Researcher: The target is glucose-inhibited division protein B from Halomonas, possibly just one domain of it, and the binder is a 117-residue nanobody.

Target sequence: MVVLALLALTACSDREEKVRQATLAVLVNQAEQLDGSRVATQGVVRHFEDPLHYWIEDEDLNRVEIFPHERIAPHLGETVRVVGVFEYSSAEGRRVTLESVEPIKTP

Starting nanobody: EVQLVESGGGLVQPGGSLRLSCAASGGTFSTDLMGWFRQAPGKEREFVAAIRLSDGHTAYADSVKGRFTISADNSKNTAYLQMNSLKPEDTAVYYCAKDRYPGLDDWGQGTLVTVSS

Computed backbone of the complex, before any changes:
Amino acid sequence: MVVLALLALTACSDREEKVRQATLAVLVNQAEQLDGSRVATQGVVRHFEDPLHYWIEDEDLNRVEIFPHERIAPHLGETVRVVGVFEYSSAEGRRVTLESVEPIKTP
Amino acid sequence: EVQLVESGGGLVQPGGSLRLSCAASGGTFSTDLMGWFRQAPGKEREFVAAIRLSDGHTAYADSVKGRFTISADNSKNTAYLQMNSLKPEDTAVYYCAKDRYPGLDDWGQGTLVTVSS
């Protein structure tokens, strides 16, 4: 009698472009290594109006620009958790293109 | 592009003090952030201190709080790092950084600080 063992493969998270949890400090310090990665990070939304830039920053003043502006602008002044594709180049700096953004509270 | 000229590094005994300077010149973008990072041999670069020039907000790595003080003279586009009570663990190349715009920084060449008996 042959017993078929049903093996459930639970590695689907790796197959779905694993999201790297990274602080802003890690994104600043390891930008070249993390270029092209999907990341989850958090910070306070700030901006300059001229020229227009939006970014998130932490208490140590690490900064990453956030795109698109339309999706981040409603959160100005809030602490947010963002998920998206992190990119770095010496010409354009550190940026995240949003997949999601949600406000979080500060303690 | 922003040009950064660092000075003040050197050899000092444990418990001693050094003052680093970083003078920024040039640049065509709005900037309001200056800071210091350091890298010891075989280690990743780590944050040390930063100052937001517009309002004077400062931030420090836990390892240096109470011993290091960052300050700035906006009229000279210069940041200073006063390093007191130095320990051998503070030995590193110290890099000044200044934002060209958010997310893009310019860096100095680094200045070596050695804390040794």

How does it sit?

Modeller: All structures and binding effects here are predicted by computation, not measured in a laboratory. Numbering is sequential along each chain, with no antibody scheme.

The nanobody covers several target strands and their adjoining loops. In CDR1, Asp32 packs against the target's Phe48 and forms a salt bridge with its Arg63. In CDR2, Arg52 pairs with the target's Glu57, though it lies near the like charges of target Arg46 and Arg63. CDR3 rests on the target's Phe48, His53 and Trp55 and makes salt bridges with its Arg63 and Arg94.

Researcher: Take L33I, in CDR1. The leucine lies against the target's Leu61 and Arg63. What does its isomer do?

Modeller: Predicted affinity is essentially unchanged. Isoleucine touches the same two residues, so it seems an adequate substitute in this setting. The starting design remains the running best.

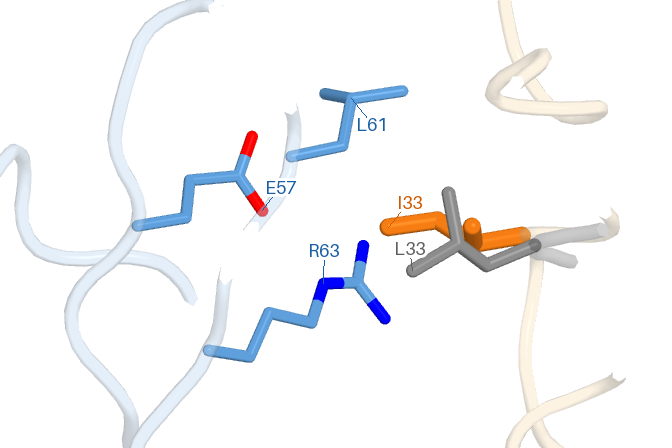
L33I beside target Glu57, Leu61 and Arg63, with the old side chain in gray, the new one in orange and target residues in blue. Throughout, dashed lines are the polar contacts of just the one model drawn; the text counts only contacts that most of the models share.

Researcher: What about A59F? This CDR2 alanine touches the target's Asp60.

Modeller: That is a large predicted loss, and the mutant has no reliable docked arrangement. A rigid aromatic ring may be hard to fit against this target loop, but there are no trustworthy contacts to check that against.

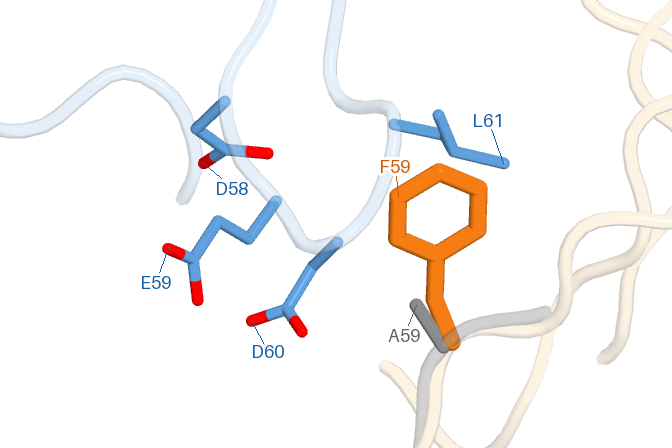
A59F overlaid on the earlier pose, with target Asp58, Glu59, Asp60 and Leu61.

Researcher: Also in CDR2, His57 packs against the target's Leu61. How does H57Y fare?

Modeller: It outperforms the starting design in silico. Tyrosine keeps the Leu61 contact and adds a hydrogen bond to the backbone of target Glu59. Its longer, hydroxyl-tipped side chain probably reaches a partner that histidine cannot. H57Y is carried forward in the new running best.

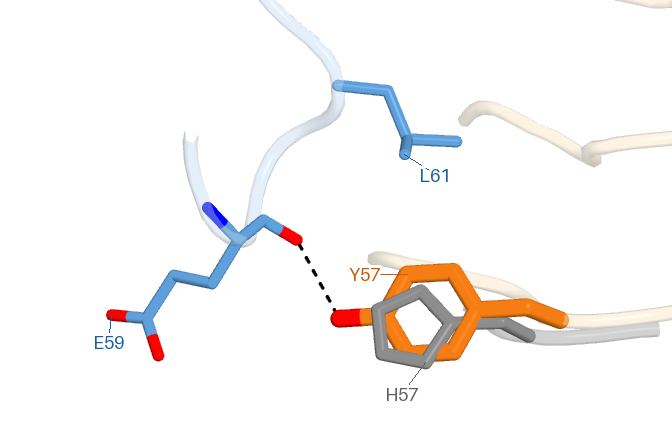
H57Y with target Glu59 and Leu61.

Researcher: Leu104 in CDR3 now lies along the target's Ala91, Glu92 and Gly93. What happens with L104S?

Modeller: Predicted affinity decreases. Serine makes no lasting contact, and the pose shifts. The binder's Ala59 picks up target Leu61, but its Phe47 leaves target Asp60, and its Tyr101 loses both target His53 and a hydrogen bond to the backbone of target Glu92. Leucine's nonpolar bulk likely helps seat CDR3, so it stays.

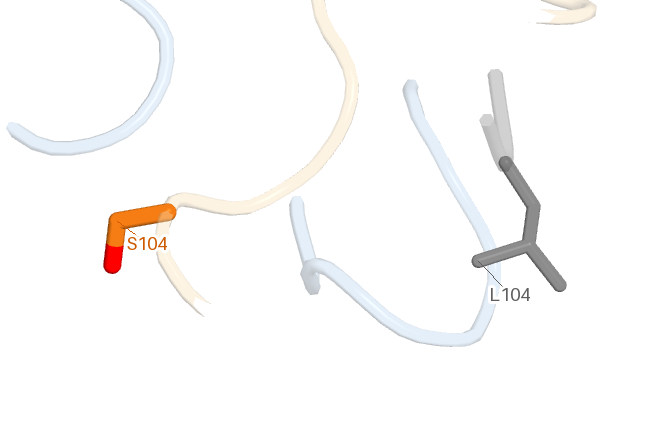
L104S with the old binder overlaid on the new pose and no target residue near enough to draw.

Researcher: Asp99, also in CDR3, forms a salt bridge with the target's Arg63. And D99L?

Modeller: The mutant underperforms badly in silico. Leucine only grazes Arg63, and the binder's Asp32 loses its own bridge to that arginine. Binder Pro102 gains target Glu65, while Tyr101 loses its hydrogen bond to target Glu92. Removing the charge appears to unsettle more than one ion pair.

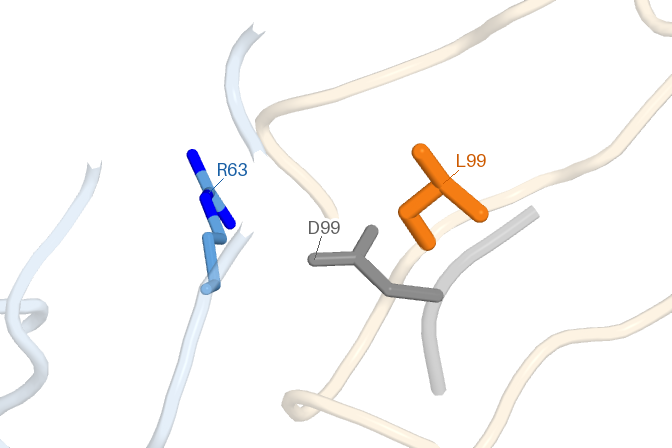
D99L with target Arg63.

Researcher: Consider D32L+G103W. Asp32 in CDR1 pairs with the target's Arg63, and Gly103 in CDR3 makes a backbone-to-backbone hydrogen bond with its Arg94.

Modeller: Together they are predicted to impair binding severely, and no dependable pose emerges. Losing a charge partner and crowding a close backbone approach are both plausible causes, but this mutant cannot separate them.

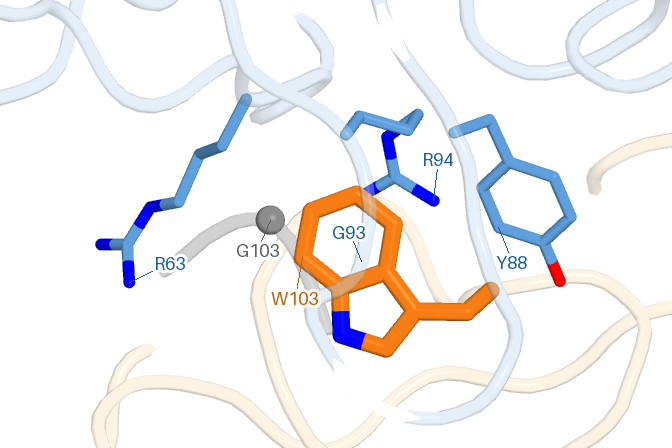
G103W from the double mutant, overlaid on the earlier pose, with target Arg63, Tyr88, Gly93 and Arg94.

Researcher: Then what of G103Y alone, at that glycine bonded to the backbone of target Arg94?

Modeller: Predicted affinity is much lower. Tyrosine packs against target Gly93 and Arg94, but the backbone hydrogen bond is gone and the pose moves. The binder's Asp99 loses target Arg63, and its Tyr101 loses target Glu65 and Glu92. Glycine probably lets the loop approach in a way that a side chain obstructs.

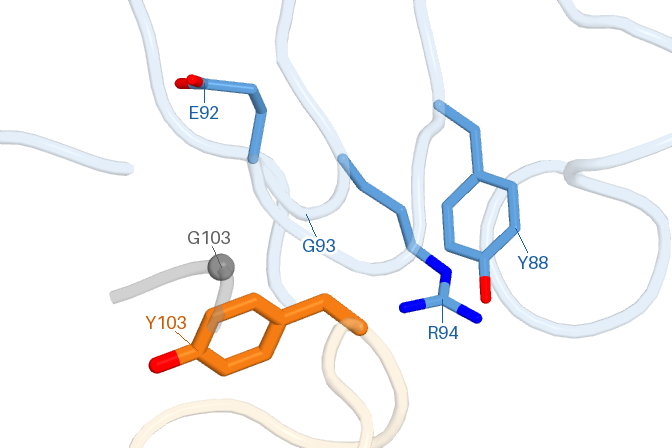
G103Y with target Tyr88, Glu92, Gly93 and Arg94, the old binder overlaid on the new pose.

Researcher: Asp105 in CDR3 has a salt bridge with the target's Arg94. What does D105F give?

Modeller: A predicted gain, so D105F joins H57Y in the running best. Phenylalanine itself has no persistent contact with the target. Elsewhere, binder Pro102 gains target Arg63 and Val64, and binder Ala59 gains target Leu61. The binder's Phe47 loses target Asp60, and its Tyr101 loses target Glu65 and Glu92. The benefit may be indirect, with CDR3 settling differently, and the salt bridge looks dispensable.

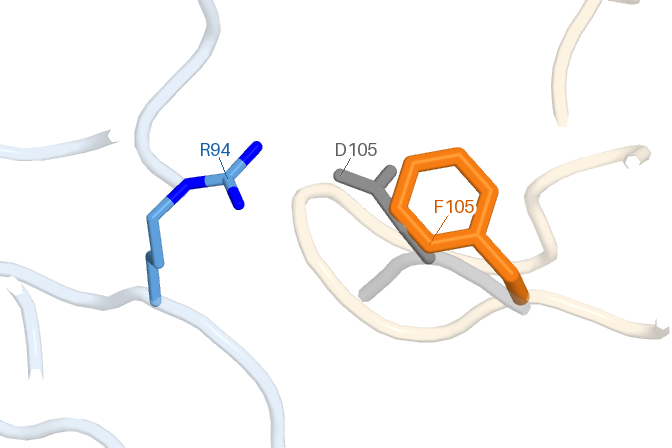
D105F with target Arg94.

Researcher: Pro102 in CDR3 now touches the target's Trp55, Arg63, Val64 and Glu65, and its backbone bonds to that of target Arg94. How does P102W compare?

Modeller: It underperforms by a wide margin in silico. Tryptophan keeps the Arg94 bond, adds a backbone hydrogen bond to Glu65, and packs on Glu65 and target Phe67. However, it gives up Trp55, Arg63 and Val64. The large ring seems unable to occupy the site that compact proline fills.

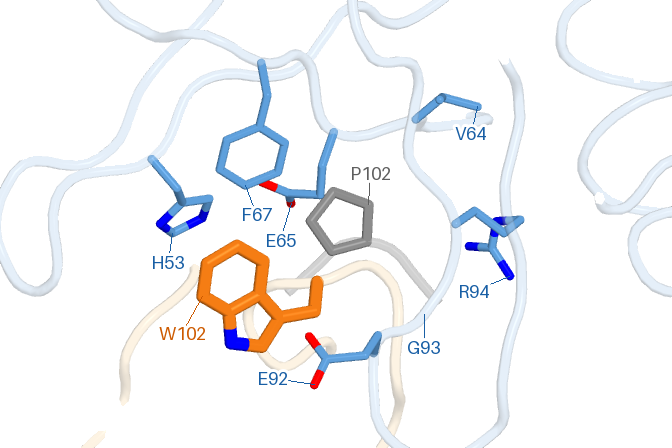
P102W with target His53, Val64, Glu65, Phe67 and Arg94 among the residues drawn.

Researcher: In the running best, Gly103 only brushes the target's Tyr88, Gly93 and Arg94. What about G103N?

Modeller: Predicted affinity falls sharply. Asparagine makes only glancing contacts, and its neighbour Pro102 comes away from target Trp55 and Arg63, touching target Glu92 instead. As with tyrosine, a side chain here appears to disturb the loop. Glycine may matter more for the shape it allows than for what it touches.

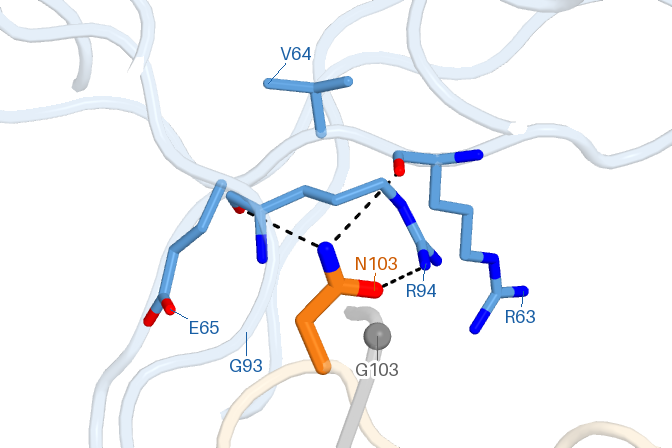
G103N with target Arg63, Val64, Glu65, Gly93 and Arg94.

Researcher: Thr31 in CDR1 sits at the fringe of the target's Phe48, His53, Trp55 and Arg63. What is the effect of T31L?

Modeller: A large predicted loss. Leucine does pack against Phe48, while the binder's Ser30 loses target Pro51. That small exchange of contacts doesn't explain so large a drop.

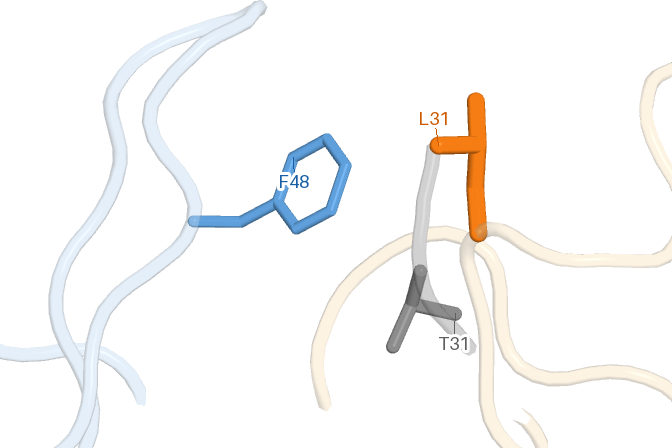
T31L with target Phe48, the old binder overlaid on the new pose.

Researcher: How does L33I behave with H57Y and D105F present? Leu33 still lies against the target's Leu61 and Arg63.

Modeller: Here it is predicted to impair binding substantially. Isoleucine keeps Arg63 but loses Leu61. Binder Asp32 also loses its salt bridge with Arg63, and binder Ser30 leaves target Pro51. Branching close to the backbone may fit this adjusted interface less well than the original one. A substitution that is neutral in one background need not be neutral in another.

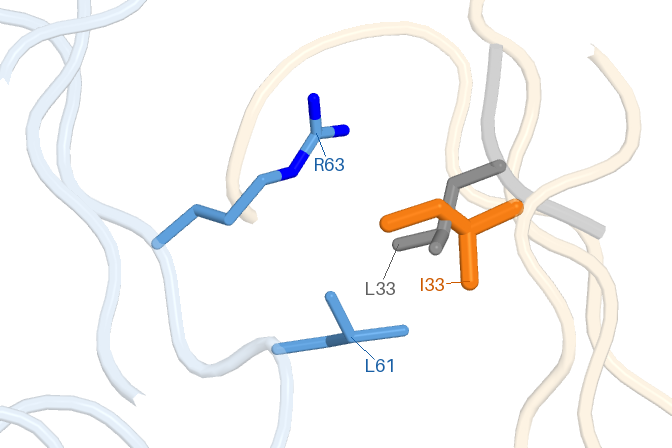
L33I with target Leu61 and Arg63.

Researcher: Take P102L, at the proline that touches target Trp55, Arg63, Val64 and Glu65 and bonds to the backbone of Arg94.

Modeller: Predicted affinity is far lower. Leucine keeps three of those neighbours and adds target His53, but loses Val64 and the backbone bond. Binder Leu104 also trades target Glu92 for Ser90. Nonpolar character alone seems insufficient, and proline's hold on the backbone may be what counts.

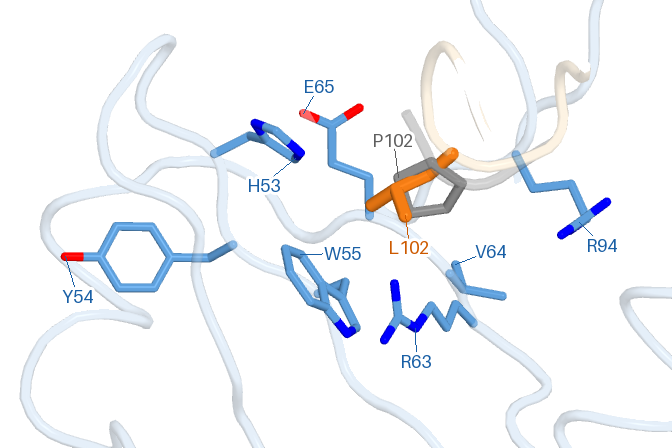
P102L with target His53, Trp55, Arg63, Val64, Glu65 and Arg94 among the residues drawn.

Researcher: What about A59L+Y101R? Ala59 in CDR2 touches the target's Asp60 and Leu61, and Tyr101 in CDR3 packs against its Pro51 and His53.

Modeller: Predicted affinity increases, and both substitutions enter the running best. Leucine keeps alanine's two partners. Arginine gives up Pro51, keeps His53 and forms a salt bridge with target Glu65. Binder Asp32 gains target Trp55, while binder Ser30 and Tyr57 lose packing on target Pro51 and Glu59, respectively. The new ion pair could help, as could a flexible leucine fitting where phenylalanine apparently does not, but neither can be credited alone.

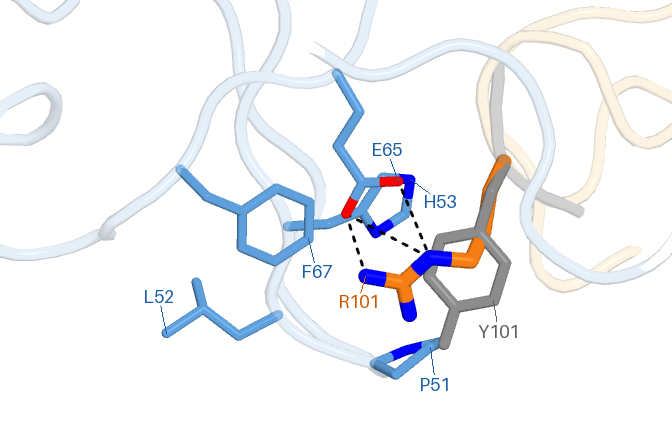
Y101R from the double mutant, with target Pro51, Leu52, His53, Glu65 and Phe67.

Researcher: Ser30 in CDR1 now just skims the target's Phe48. Does S30N change anything?

Modeller: Predicted affinity stays about level. Asparagine only brushes target Phe48 and Asp50, so this edge position probably has little to gain or lose from a modest polar swap. The running best keeps serine.

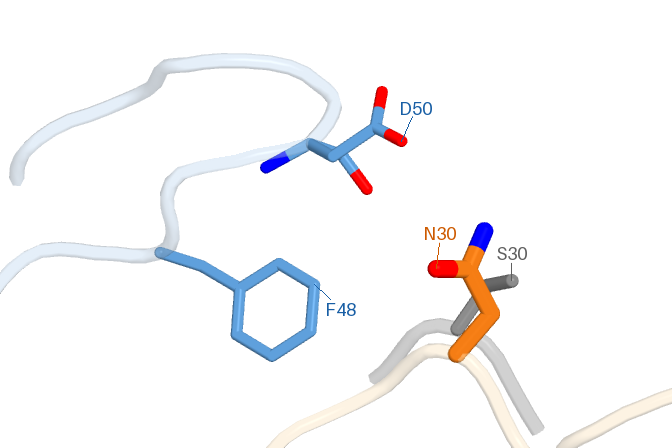
S30N with target Phe48 and Asp50.

Researcher: And R101G? The arginine rests on the target's His53 and pairs with its Glu65.

Modeller: The mutant underperforms heavily in silico. Glycine scarcely reaches His53 and cannot form the salt bridge. Binder Asp32 loses target Trp55 and binder Leu104 loses target Ala91, although binder Asp99 regains a bridge to target Arg63. This suggests that position 101 needs a substantial side chain, and glycine may also loosen the loop. It doesn't show that arginine beats tyrosine.

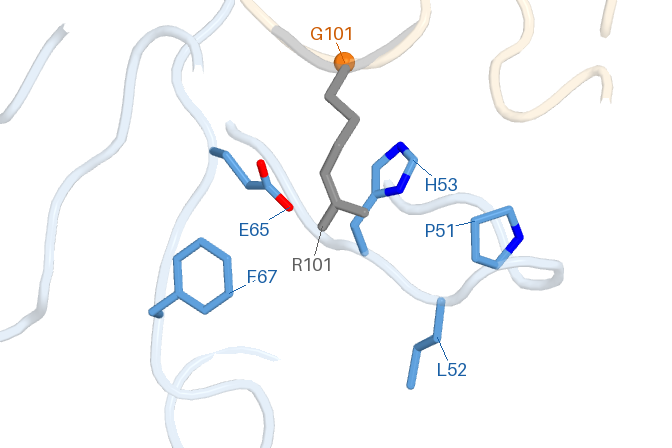
R101G with target Pro51, Leu52, His53, Glu65 and Phe67.

Researcher: Pro102 retains its contacts with target Trp55, Arg63, Val64 and Glu65, and its backbone bond to Arg94. What does P102H do?

Modeller: It brings a steep predicted loss. Histidine keeps the backbone bond and hydrogen-bonds to target His53, but loses Val64. Binder Arg101 comes off His53 and gains a salt bridge with target Glu92, and binder Asp32 leaves Trp55. Tryptophan, leucine and histidine all lose Val64, which points to proline's compact, constrained shape as the likely requirement.

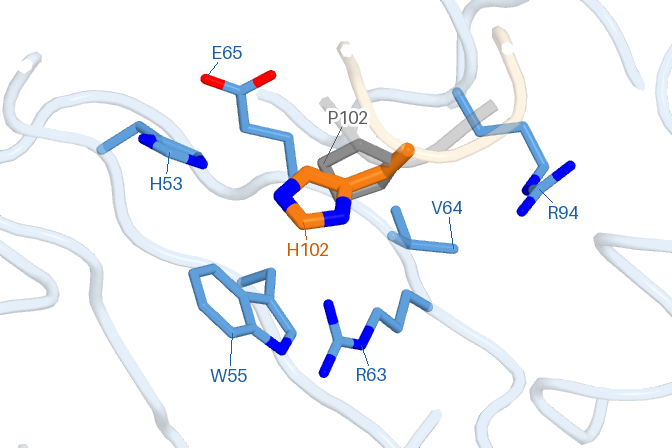
P102H with target His53, Trp55, Arg63, Val64, Glu65 and Arg94.

Researcher: Asp32 in CDR1 now bridges the target's Arg46 and Arg63 and packs against its Phe48 and Trp55. How does D32W fare?

Modeller: It is predicted to impair binding. Tryptophan finds no stable contact despite the nearby aromatic rings, and binder Ser54 loses its hydrogen bond to Arg46. Binder Thr31 gains Phe48 and binder Asp99 pairs with Arg63, apparently without making up the difference. A small acidic side chain seems better suited to a site between two arginines.

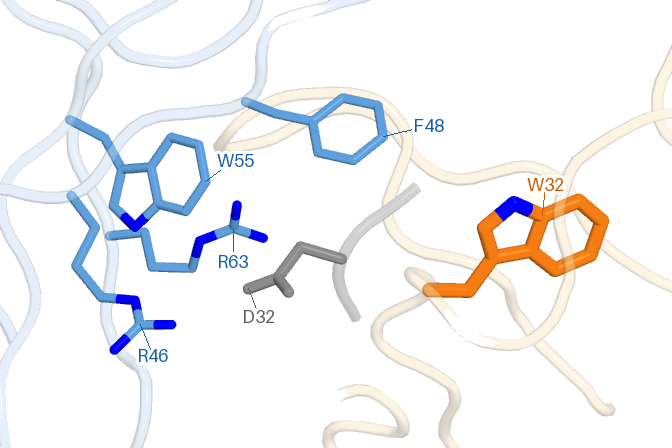
D32W with target Arg46, Phe48, Trp55 and Arg63.

Researcher: Which design is best overall?

Modeller: The one carrying H57Y+A59L+Y101R+D105F. Its predicted affinity is far higher than the starting design's, and its interface is modelled with confidence.

Final nanobody: EVQLVESGGGLVQPGGSLRLSCAASGGTFSTDLMGWFRQAPGKEREFVAAIRLSDGYTLYADSVKGRFTISADNSKNTAYLQMNSLKPEDTAVYYCAKDRRPGLFDWGQGTLVTVSS

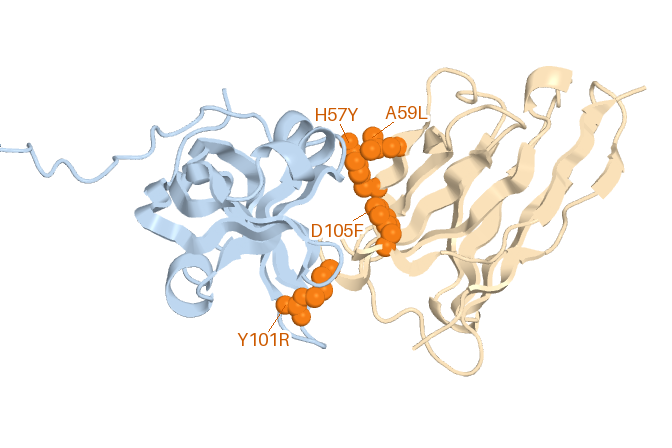
The final complex, with the target in pale blue, the binder in pale orange and side chains that differ from the start as orange spheres.

Researcher: So what does this target want from a binder?

Modeller: The predictions favor matched charges around a closely fitted CDR3. On the binder, that means an acidic residue at 32 for the target's Arg46 and Arg63, and a long side chain at 101, here arginine, lying on target His53 and reaching Glu65. Proline at 102 sits against target Trp55 and Arg63 through Glu65, with its backbone bonded to Arg94. It is best followed by glycine at 103 and a nonpolar leucine at 104 for the target's Ala91 to Gly93 stretch. Phenylalanine is favored over aspartate at 105, probably indirectly.

In CDR2, the favored design has tyrosine at 57 bonding to the backbone of target Glu59, and leucine at 59 against target Asp60 and Leu61. Its Arg52 and Ser54 engage target Glu57 and Arg46, respectively, though neither is varied here. Leucine is the safer choice at binder position 33.

The predictions argue against replacing the binder's Pro102 or Gly103, stripping down its side chains at 101 or 104, and putting phenylalanine at 59. They also disfavor bulky nonpolar replacements for its Thr31, Asp32 or Asp99, even where the existing residue makes little direct contact.